The target is natural cytotoxicity triggering receptor 3 from Anura (frogs and toads), possibly just one domain of it. The binder is a nanobody, placed at a site where strands bearing aromatic side chains meet a helix and neighbouring loops.

Target sequence: MRGLALLLLLGALRGCLLQNIRVSQIPAVSATEGSTVTLQCHYTLSSTEKGTAGWYRWYRHVLGGPEVSNDSGNFMGRVSRAFQNEFINNRSASIQLHRVQISDTGMFICEVTLEPNPQGHGNGTFLTVTADVTES

Starting nanobody: QVQLQESGGGSVQAGGSLRLSCVASGSIGMILRMDWYRQAPGKQRELVAGIYASGITRYGDFVKGRFTISRDNAKNTVYLQMDSLKPEDTAVYYCAAAVSGNLGPPETYWGHGTQVTVSS

Computed backbone of the complex, before any changes:
Amino acid sequence: MRGLALLLLLGALRGCLLQNIRVSQIPAVSATEGSTVTLQCHYTLSSTEKGTAGWYRWYRHVLGGPEVSNDSGNFMGRVSRAFQNEFINNRSASIQLHRVQISDTGMFICEVTLEPNPQGHGNGTFLTVTADVTES
Amino acid sequence: QVQLQESGGGSVQAGGSLRLSCVASGSIGMILRMDWYRQAPGKQRELVAGIYASGITRYGDFVKGRFTISRDNAKNTVYLQMDSLKPEDTAVYYCAAAVSGNLGPPETYWGHGTQVTVSS
Repeated sequence: MRGLALLLLLGALRGCLLQNIRVSQIPAVSATEGSTVTLQCHYTLSSTEKGTAGWYRWYRHVLGGPEVSNDSGNFMGRVSRAFQNEFINNRSASIQLHRVQISDTGMFICEVTLEPNPQGHGNGTFLTVTADVTES
Repeated sequence: QVQLQESGGGSVQAGGSLRLSCVASGSIGMILRMDWYRQAPGKQRELVAGIYASGITRYGDFVKGRFTISRDNAKNTVYLQMDSLKPEDTAVYYCAAAVSGNLGPPETYWGHGTQVTVSS
């Protein structure tokens, strides 16, 4: 029974450790209108660091708010996402926002989900977009 | 698009065994998990078994160790070994896959289902 109990305990510990994810974002970034900005997001796992399957989202304003998507909404056609190898191997959920506009100024939050677990989010990146030519 | 093709269904006597297969093809993006569901007439579709890309498995409570899900990584194929079959297991069995395109939130794809009939 000791061997079986140890195996069950190790399984429980592994599950608990996989529930811990840290998602890191740069707190602030600035860009000039019309440029491309990188919104950095990376995740780390507390124990086991094997490549796993998962996905990620970026939200505008608050967690669960409007999604930052290349396929629809205010950012349609202006978003580039990390590739699968970057997400799996480099732990990157970073995106590039192209042709930034003054109205893009604000908070962007990164959420990372691994299957079956864990899920986490960053503390947000505040993007400031400033006019380029008209101020000079 | 992902296409799912089930096979291995049929009729057996109670206490018998069947092995279901599901092949995923057309693959775009990352398959996060593959599942077997079943639906008997007049009942809601219910999870039978699932396997994540990580290899972690899960089973519906009614399975009670009688069914085993497994997969062949090289063939994008998931299997359901069903042993000690009971008349209550009679249902259409569906393969499902949760697939993330471009690392976005997953969408679920369904096969057409395969009939399993267990006679008393």

Residues are numbered sequentially along each chain, not by an antibody scheme. At the start, CDR3 lies against target Trp55, Tyr56, Arg57, Arg81, Gln84 and Phe87. CDR1 and CDR2 cover the target loops around Ala53 and Pro116, and binder Arg33 forms a salt bridge with target Glu115.

All structures and outcomes here are computed predictions, untested by experiment. Each trial mutates the parent sequence, meaning the best design so far, and is compared with it.

## Trial 1: L32N and L103Q

Binder Leu32 rests against target Ala53, Gly54, Trp55 and Glu115. Binder Leu103 contacts target Tyr56, Gln84 and Phe87, while its backbone hydrogen-bonds to Tyr56 and Arg81. What if both leucines become amides?

Result: The pair is predicted to be strongly deleterious, and the nanobody can no longer be placed reliably. One or both positions probably favor a nonpolar side chain.

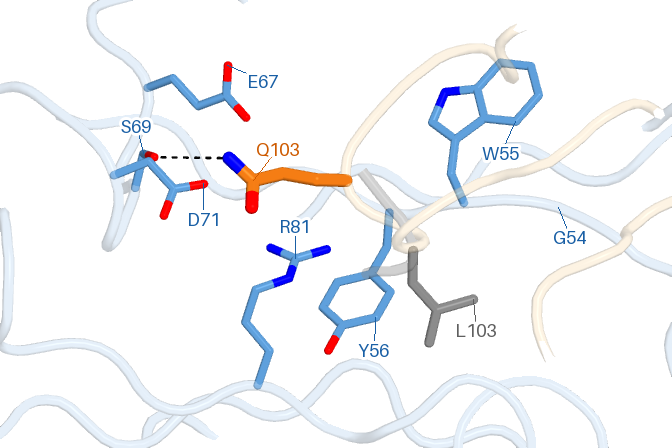
L103Q is shown near target Trp55, Tyr56 and Arg81, with the old side chain gray, the new one orange and target residues blue. Each close-up shows one of several predicted models, with close polar atoms joined by dashes; a bond that most other predictions lack is treated as absent in the text.

## Trial 2: L103V and E107K

Binder Leu103 sits against target Tyr56, Gln84 and Phe87, whereas binder Glu107 has no stable contact. What comes of shortening the first and reversing the charge of the second?

Result: Binding is predicted to strengthen, and both mutations enter the parent sequence. Val103 keeps leucine's contacts and hydrogen bonds and adds target Phe83, while Lys107 finds no partner. Compact, branched valine may fit this aromatic patch well, though the charge change could also contribute.

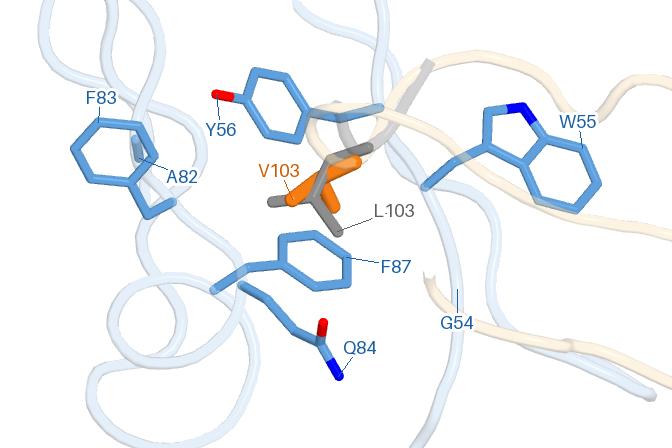
L103V is shown with target Tyr56, Phe83, Gln84 and Phe87.

## Trial 3: Y52H and S54Y

Binder Tyr52 lies against target Glu115 and Pro116, and binder Ser54 grazes that proline. How do histidine and tyrosine fare in their places?

Result: Predicted binding weakens greatly. Binder Tyr54 reaches target Gly51 and Thr52 and hydrogen-bonds to the Gly51 backbone, but His52 loses target Glu115. The smaller ring may cover that loop less well, or the added bulk at 54 may carry a cost.

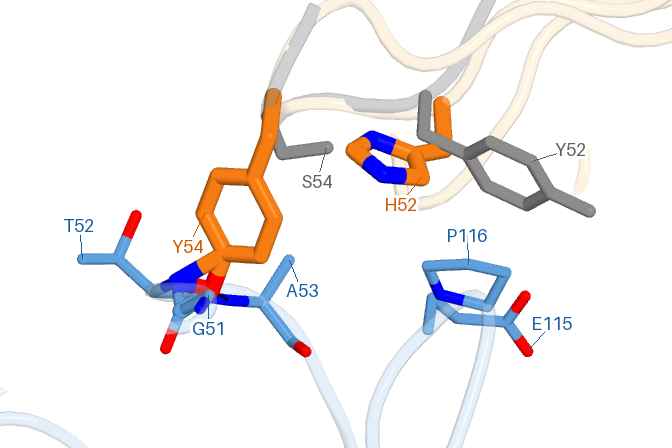
S54Y and Y52H appear beside target Gly51, Thr52, Glu115 and Pro116.

## Trial 4: L32G and P105A

Binder Leu32 spans target Ala53 to Trp55 and Glu115, and binder Pro105 meets target Trp55 and Arg57. What happens when both are trimmed?

Result: The mutations are predicted to be highly deleterious, leaving no trustworthy bound structure. Lost nonpolar surface around target Trp55 and looser binder loops are plausible causes.

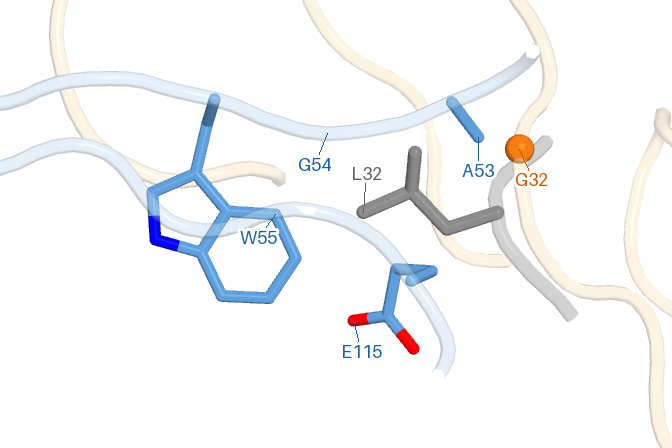
L32G is drawn with target Ala53, Gly54, Trp55 and Glu115.

## Trial 5: I56T and V103T

Binder Ile56 touches target Pro116, and binder Val103 occupies the aromatic patch of target Tyr56, Phe83 and Phe87. What does threonine do at both positions?

Result: Binding is predicted to weaken sharply, and the nanobody's placement becomes uncertain. Threonine has nearly valine's shape, so burying a hydroxyl may be costly, although shortening Ile56 could matter too.

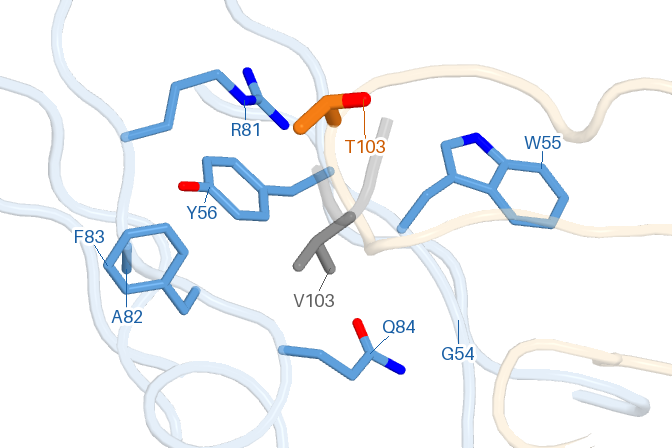
V103T is shown among target Tyr56, Arg81, Phe83 and Gln84.

## Trial 6: M30L and V103Q

Binder Met30 contacts target Ala53 and Gln84, next to the aromatic patch where binder Val103 sits. What if they become leucine and glutamine?

Result: A strongly deleterious effect is predicted, with no dependable structure of the complex. Glutamine at 103 also features in trial 1, suggesting that a long polar side chain suits the patch poorly, but neither trial isolates it.

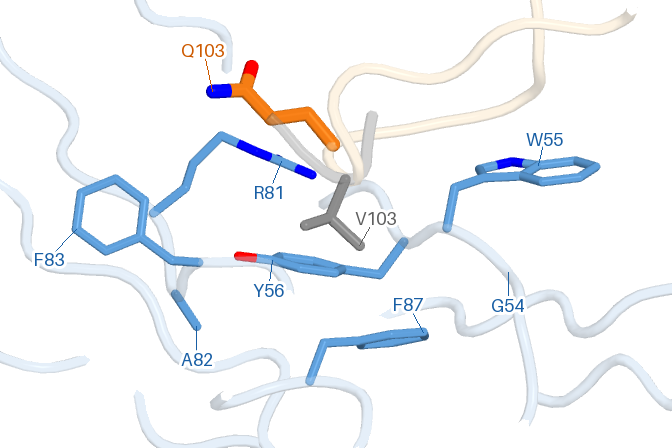
V103Q is overlaid on the parent's pose, near target Tyr56, Phe83 and Phe87.

## Trial 7: L32H and S54G

Binder Leu32 covers target Ala53 to Trp55 and Glu115, while binder Ser54 only brushes target Pro116. What follows from histidine and glycine here?

Result: The pair is predicted to weaken binding. His32 hydrogen-bonds to target Glu115 but loses Ala53 and Trp55, and the backbone of binder Gly54 bonds to target Thr52. The new hydrogen bonds apparently do not repay the lost packing.

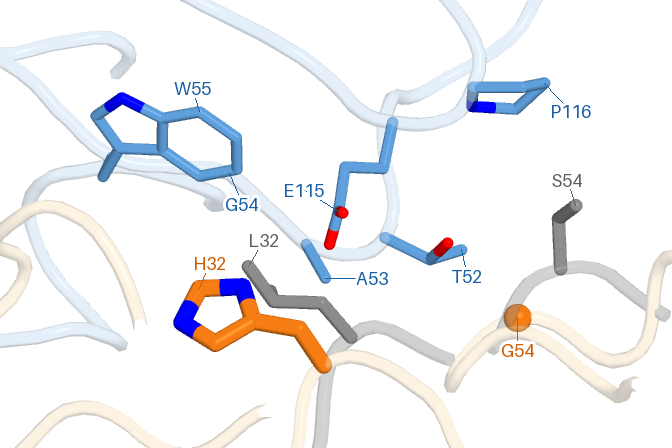
L32H and S54G appear with target Thr52, Ala53, Trp55 and Glu115.

## Trial 8: S54L and G101F

Binder Ser54 makes only glancing contact with target Pro116, and binder Gly101 has no steady partner. What is the effect of large nonpolar replacements?

Result: The mutations are predicted to be beneficial, and both are carried forward. Leu54 settles against target Ala53, which may add useful nonpolar contact. Phe101 makes no lasting contact, so the interface does not explain any part it plays.

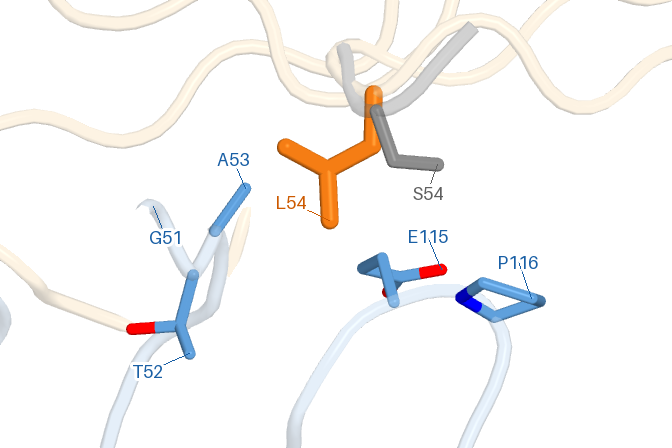
S54L is shown beside target Gly51, Thr52 and Ala53.

## Trial 9: Y52H and P105G

Binder Tyr52 leans on target Glu115 and Pro116, and binder Pro105 on target Trp55 and Arg57. How does the design respond to histidine and glycine?

Result: Predicted binding falls steeply, and no reliable arrangement emerges. Both mutations shrink contacting side chains, and glycine probably makes CDR3 more flexible as well.

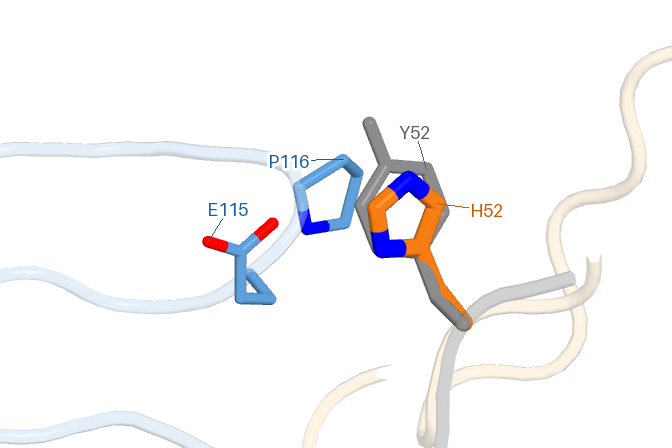
Y52H is drawn with target Glu115 and Pro116.

## Trial 10: G104Y and P106I

Binder Gly104 skims target Trp55, Tyr56 and Arg81, and binder Pro106 rests on that tryptophan. What if both grow larger?

Result: This combination is predicted to be strongly deleterious, with the binding geometry left uncertain. The proline ring may help shape CDR3 against target Trp55, but this trial cannot separate the two mutations.

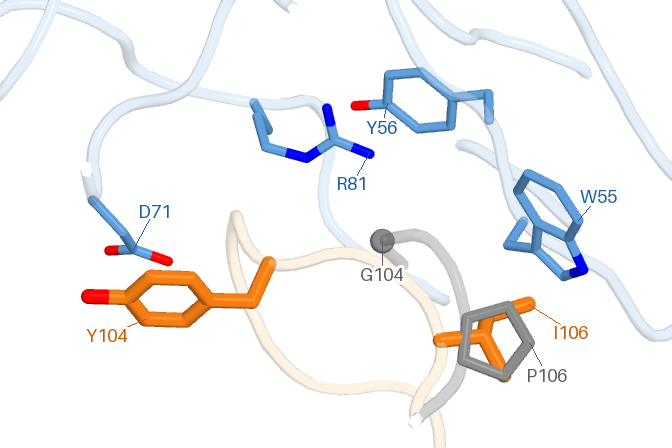
P106I and G104Y are overlaid on the parent's pose, beside target Trp55, Tyr56 and Arg81.

## Trial 11: S100T and V103G

Binder Ser100 lightly touches target Trp55, and binder Val103 contacts target Trp55, Tyr56, Gln84 and Phe87 in this parent. What if the first gains a methyl group and the second loses its side chain?

Result: Binding is predicted to weaken. Thr100 only grazes target Gly54 and Trp55. The Gly103 backbone keeps its bonds to target Tyr56 and Arg81 and adds one to Gln84, so the missing side-chain packing is the likely cost.

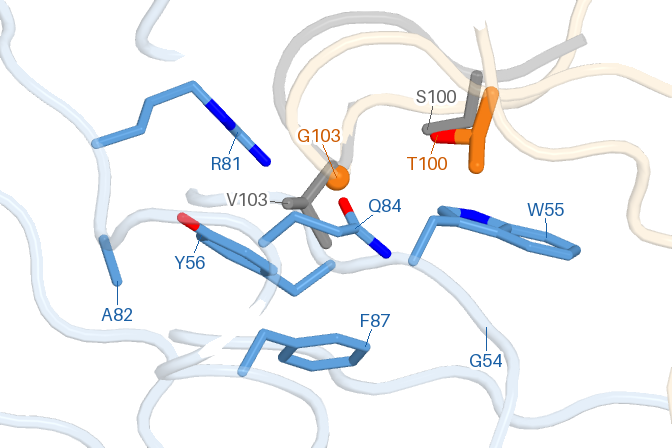
V103G and S100T appear with target Trp55, Tyr56, Arg81 and Gln84.

## Trial 12: L32K and Y52F

Binder Leu32 and Tyr52 both touch target Glu115, with the leucine also on target Ala53 to Trp55 and the tyrosine on Pro116. What comes of adding a charge and removing a hydroxyl?

Result: A large loss of binding is predicted, without a credible bound structure. Lysine may suit the largely nonpolar spot poorly despite the nearby glutamate, and the tyrosine hydroxyl may also matter.

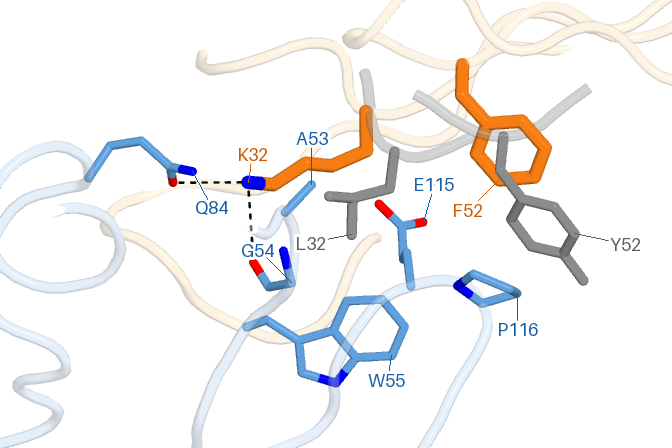
L32K and Y52F are shown near target Ala53, Trp55, Glu115 and Pro116.

## Trial 13: L54N and G104Y

Binder Leu54 contacts target Ala53, and binder Gly104 just reaches target Trp55, Tyr56 and Arg81. How do asparagine and tyrosine compare?

Result: The pair is predicted to be neutral and is not kept. Asn54 makes only faint contacts, while Tyr104 lies against target Ser69 and Arg81 and hydrogen-bonds to the backbone of target Asn70. A gain and a loss may cancel. Since tyrosine can fit at 104, P106I becomes the likelier cause in trial 10.

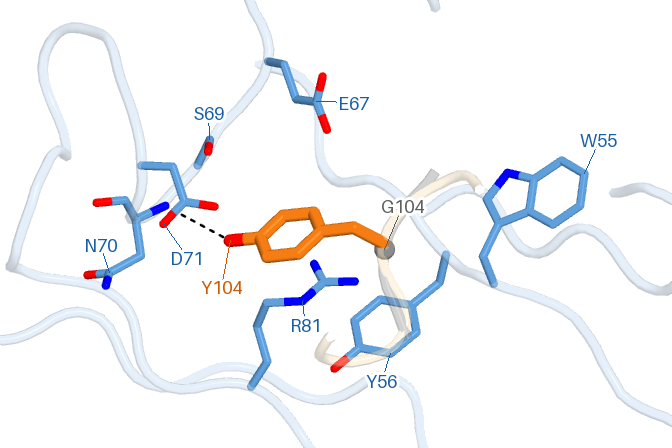
G104Y is drawn with target Ser69, Asn70 and Arg81.

## Trial 14: M30F and L54T

Binder Met30 and Leu54 both contact target Ala53, and the methionine also meets target Gln84. What happens with phenylalanine and threonine?

Result: Binding is predicted to strengthen, and this becomes the parent sequence. Phe30 keeps methionine's contacts and extends to target Ile88, while Thr54 rests against target Thr52. The ring plausibly covers more of the helix, though either mutation could supply the gain.

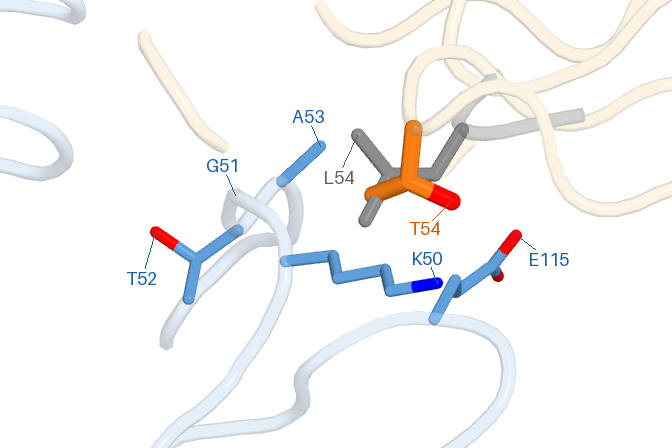
L54T is shown beside target Gly51, Thr52 and Ala53.

## Trial 15: V103G and P105G

Binder Val103 fills the target's aromatic patch, and binder Pro105 lies on target Trp55 and Arg57. What if both become glycine?

Result: The change is predicted to be highly deleterious. Gly103 retains backbone hydrogen bonds but no packing, and Gly105 scarcely reaches proline's partners. The loss exceeds that in trial 11, which suggests a role for Pro105, although the parents differ.

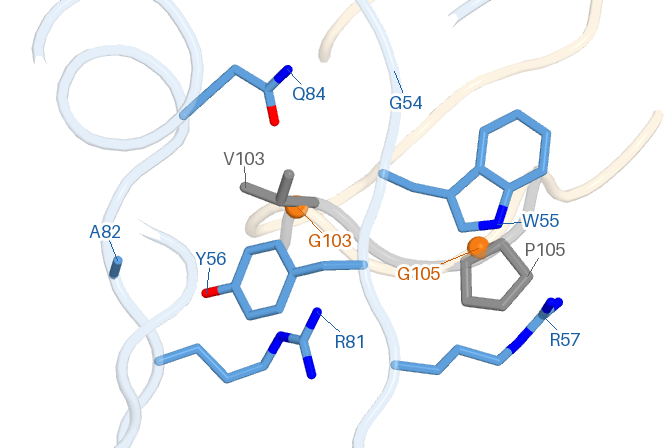
V103G and P105G appear with target Trp55, Tyr56, Arg57 and Gln84.

## Trial 16: I56M and N102L

Binder Ile56 touches target Pro116, and the backbone of binder Asn102 hydrogen-bonds to target Arg81. What do methionine and leucine bring?

Result: Predicted binding weakens greatly. Met56 still touches target Pro116, but the nanobody shifts. Leu102 takes over the aromatic patch and the backbone bond to target Tyr56, while binder Val103 loses its hydrogen bonds and its contact with target Phe83. A second nonpolar residue seems to compete for the patch and pull CDR3 out of register, at a cost that new contacts elsewhere do not offset.

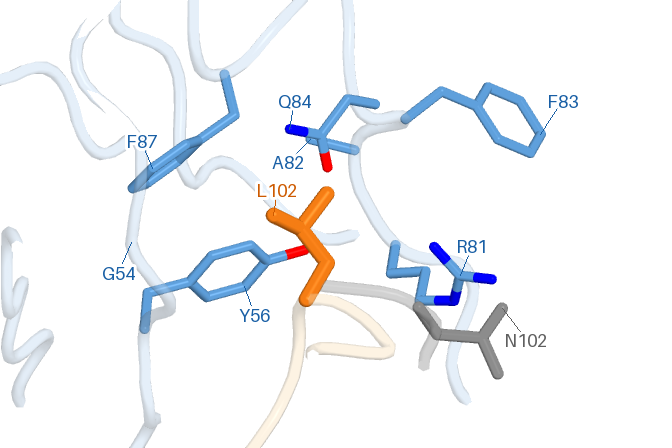
N102L is shown among target Tyr56, Phe83, Gln84 and Phe87.

## Trial 17: T54S and V103S

Binder Thr54 contacts target Thr52, and binder Val103 contacts target Tyr56, Phe83, Gln84 and Phe87. How does serine fare at both positions?

Result: The mutations are predicted to be deleterious. Ser54 leaves target Thr52 and merely brushes Pro116. Ser103 stays against target Tyr56 and hydrogen-bonds to Gln84, but loses both phenylalanines. Reduced packing at either position could explain the decline.

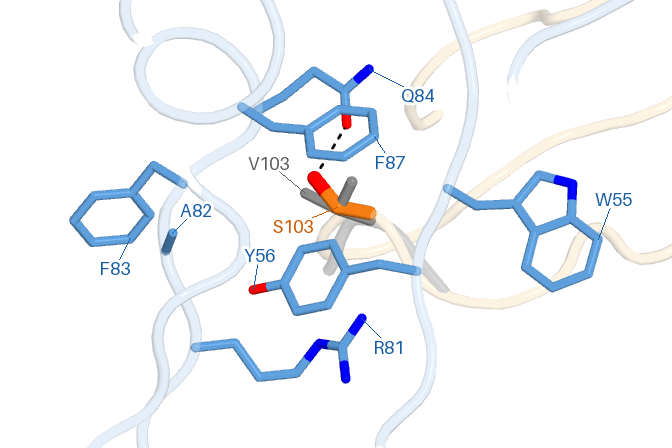
V103S is drawn with target Tyr56, Phe83, Gln84 and Phe87.

## Trial 18: T54S and V103L

With binder Thr54 on target Thr52 and binder Val103 in the aromatic patch, what happens if both return to their starting residues?

Result: Binding is predicted to weaken. Leu103 matches valine's contacts, but Ser54 has no stable partner and binder Phe30 loses target Ile88. The cost may lie in the missing threonine contact, or in the longer leucine subtly altering the fit against the helix.

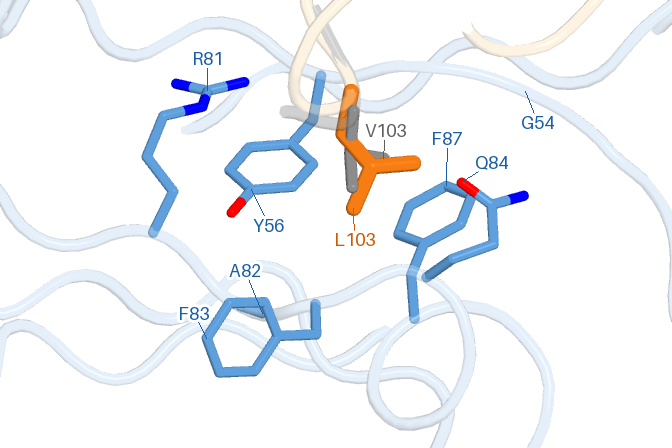
V103L is shown with target Tyr56, Phe83, Gln84 and Phe87.

## What the predictions favor

The best design comes from trial 14 and is predicted to bind much more strongly than the starting nanobody. It carries M30F, S54T, G101F, L103V and E107K.

Final sequence: QVQLQESGGGSVQAGGSLRLSCVASGSIGFILRMDWYRQAPGKQRELVAGIYATGITRYGDFVKGRFTISRDNAKNTVYLQMDSLKPEDTAVYYCAAAVSFNVGPPKTYWGHGTQVTVSS

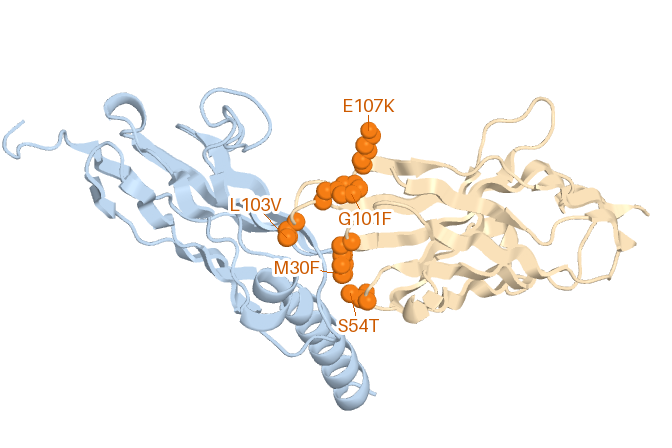
The final complex is shown with the target pale blue, the binder pale orange and side chains that differ from the start as orange spheres.

The predictions favor a compact nonpolar side chain at binder position 103, with valine set against target Tyr56, Phe83, Gln84 and Phe87 and its backbone bonded to Tyr56 and Arg81. They also favor keeping binder Pro105 and Pro106 on target Trp55, binder Leu32 near target Ala53, and binder Tyr52 and Ile56 on target Pro116. Binder Arg33 retains its salt bridge to target Glu115, though no trial tests it.

Around this core, the favored design has an aromatic ring at binder position 30 that reaches target Ile88, and a threonine at 54 against target Thr52. Binder Phe101 and Lys107 have no evident interface role. Because mutations come in pairs, each single-position preference is an inference.

The predictions argue against polar residues or glycine at binder positions 32 and 103, replacing either CDR3 proline or Tyr52, and placing a competing leucine at 102. At this site, an added hydrogen bond is not predicted to improve a design that gives up nonpolar packing.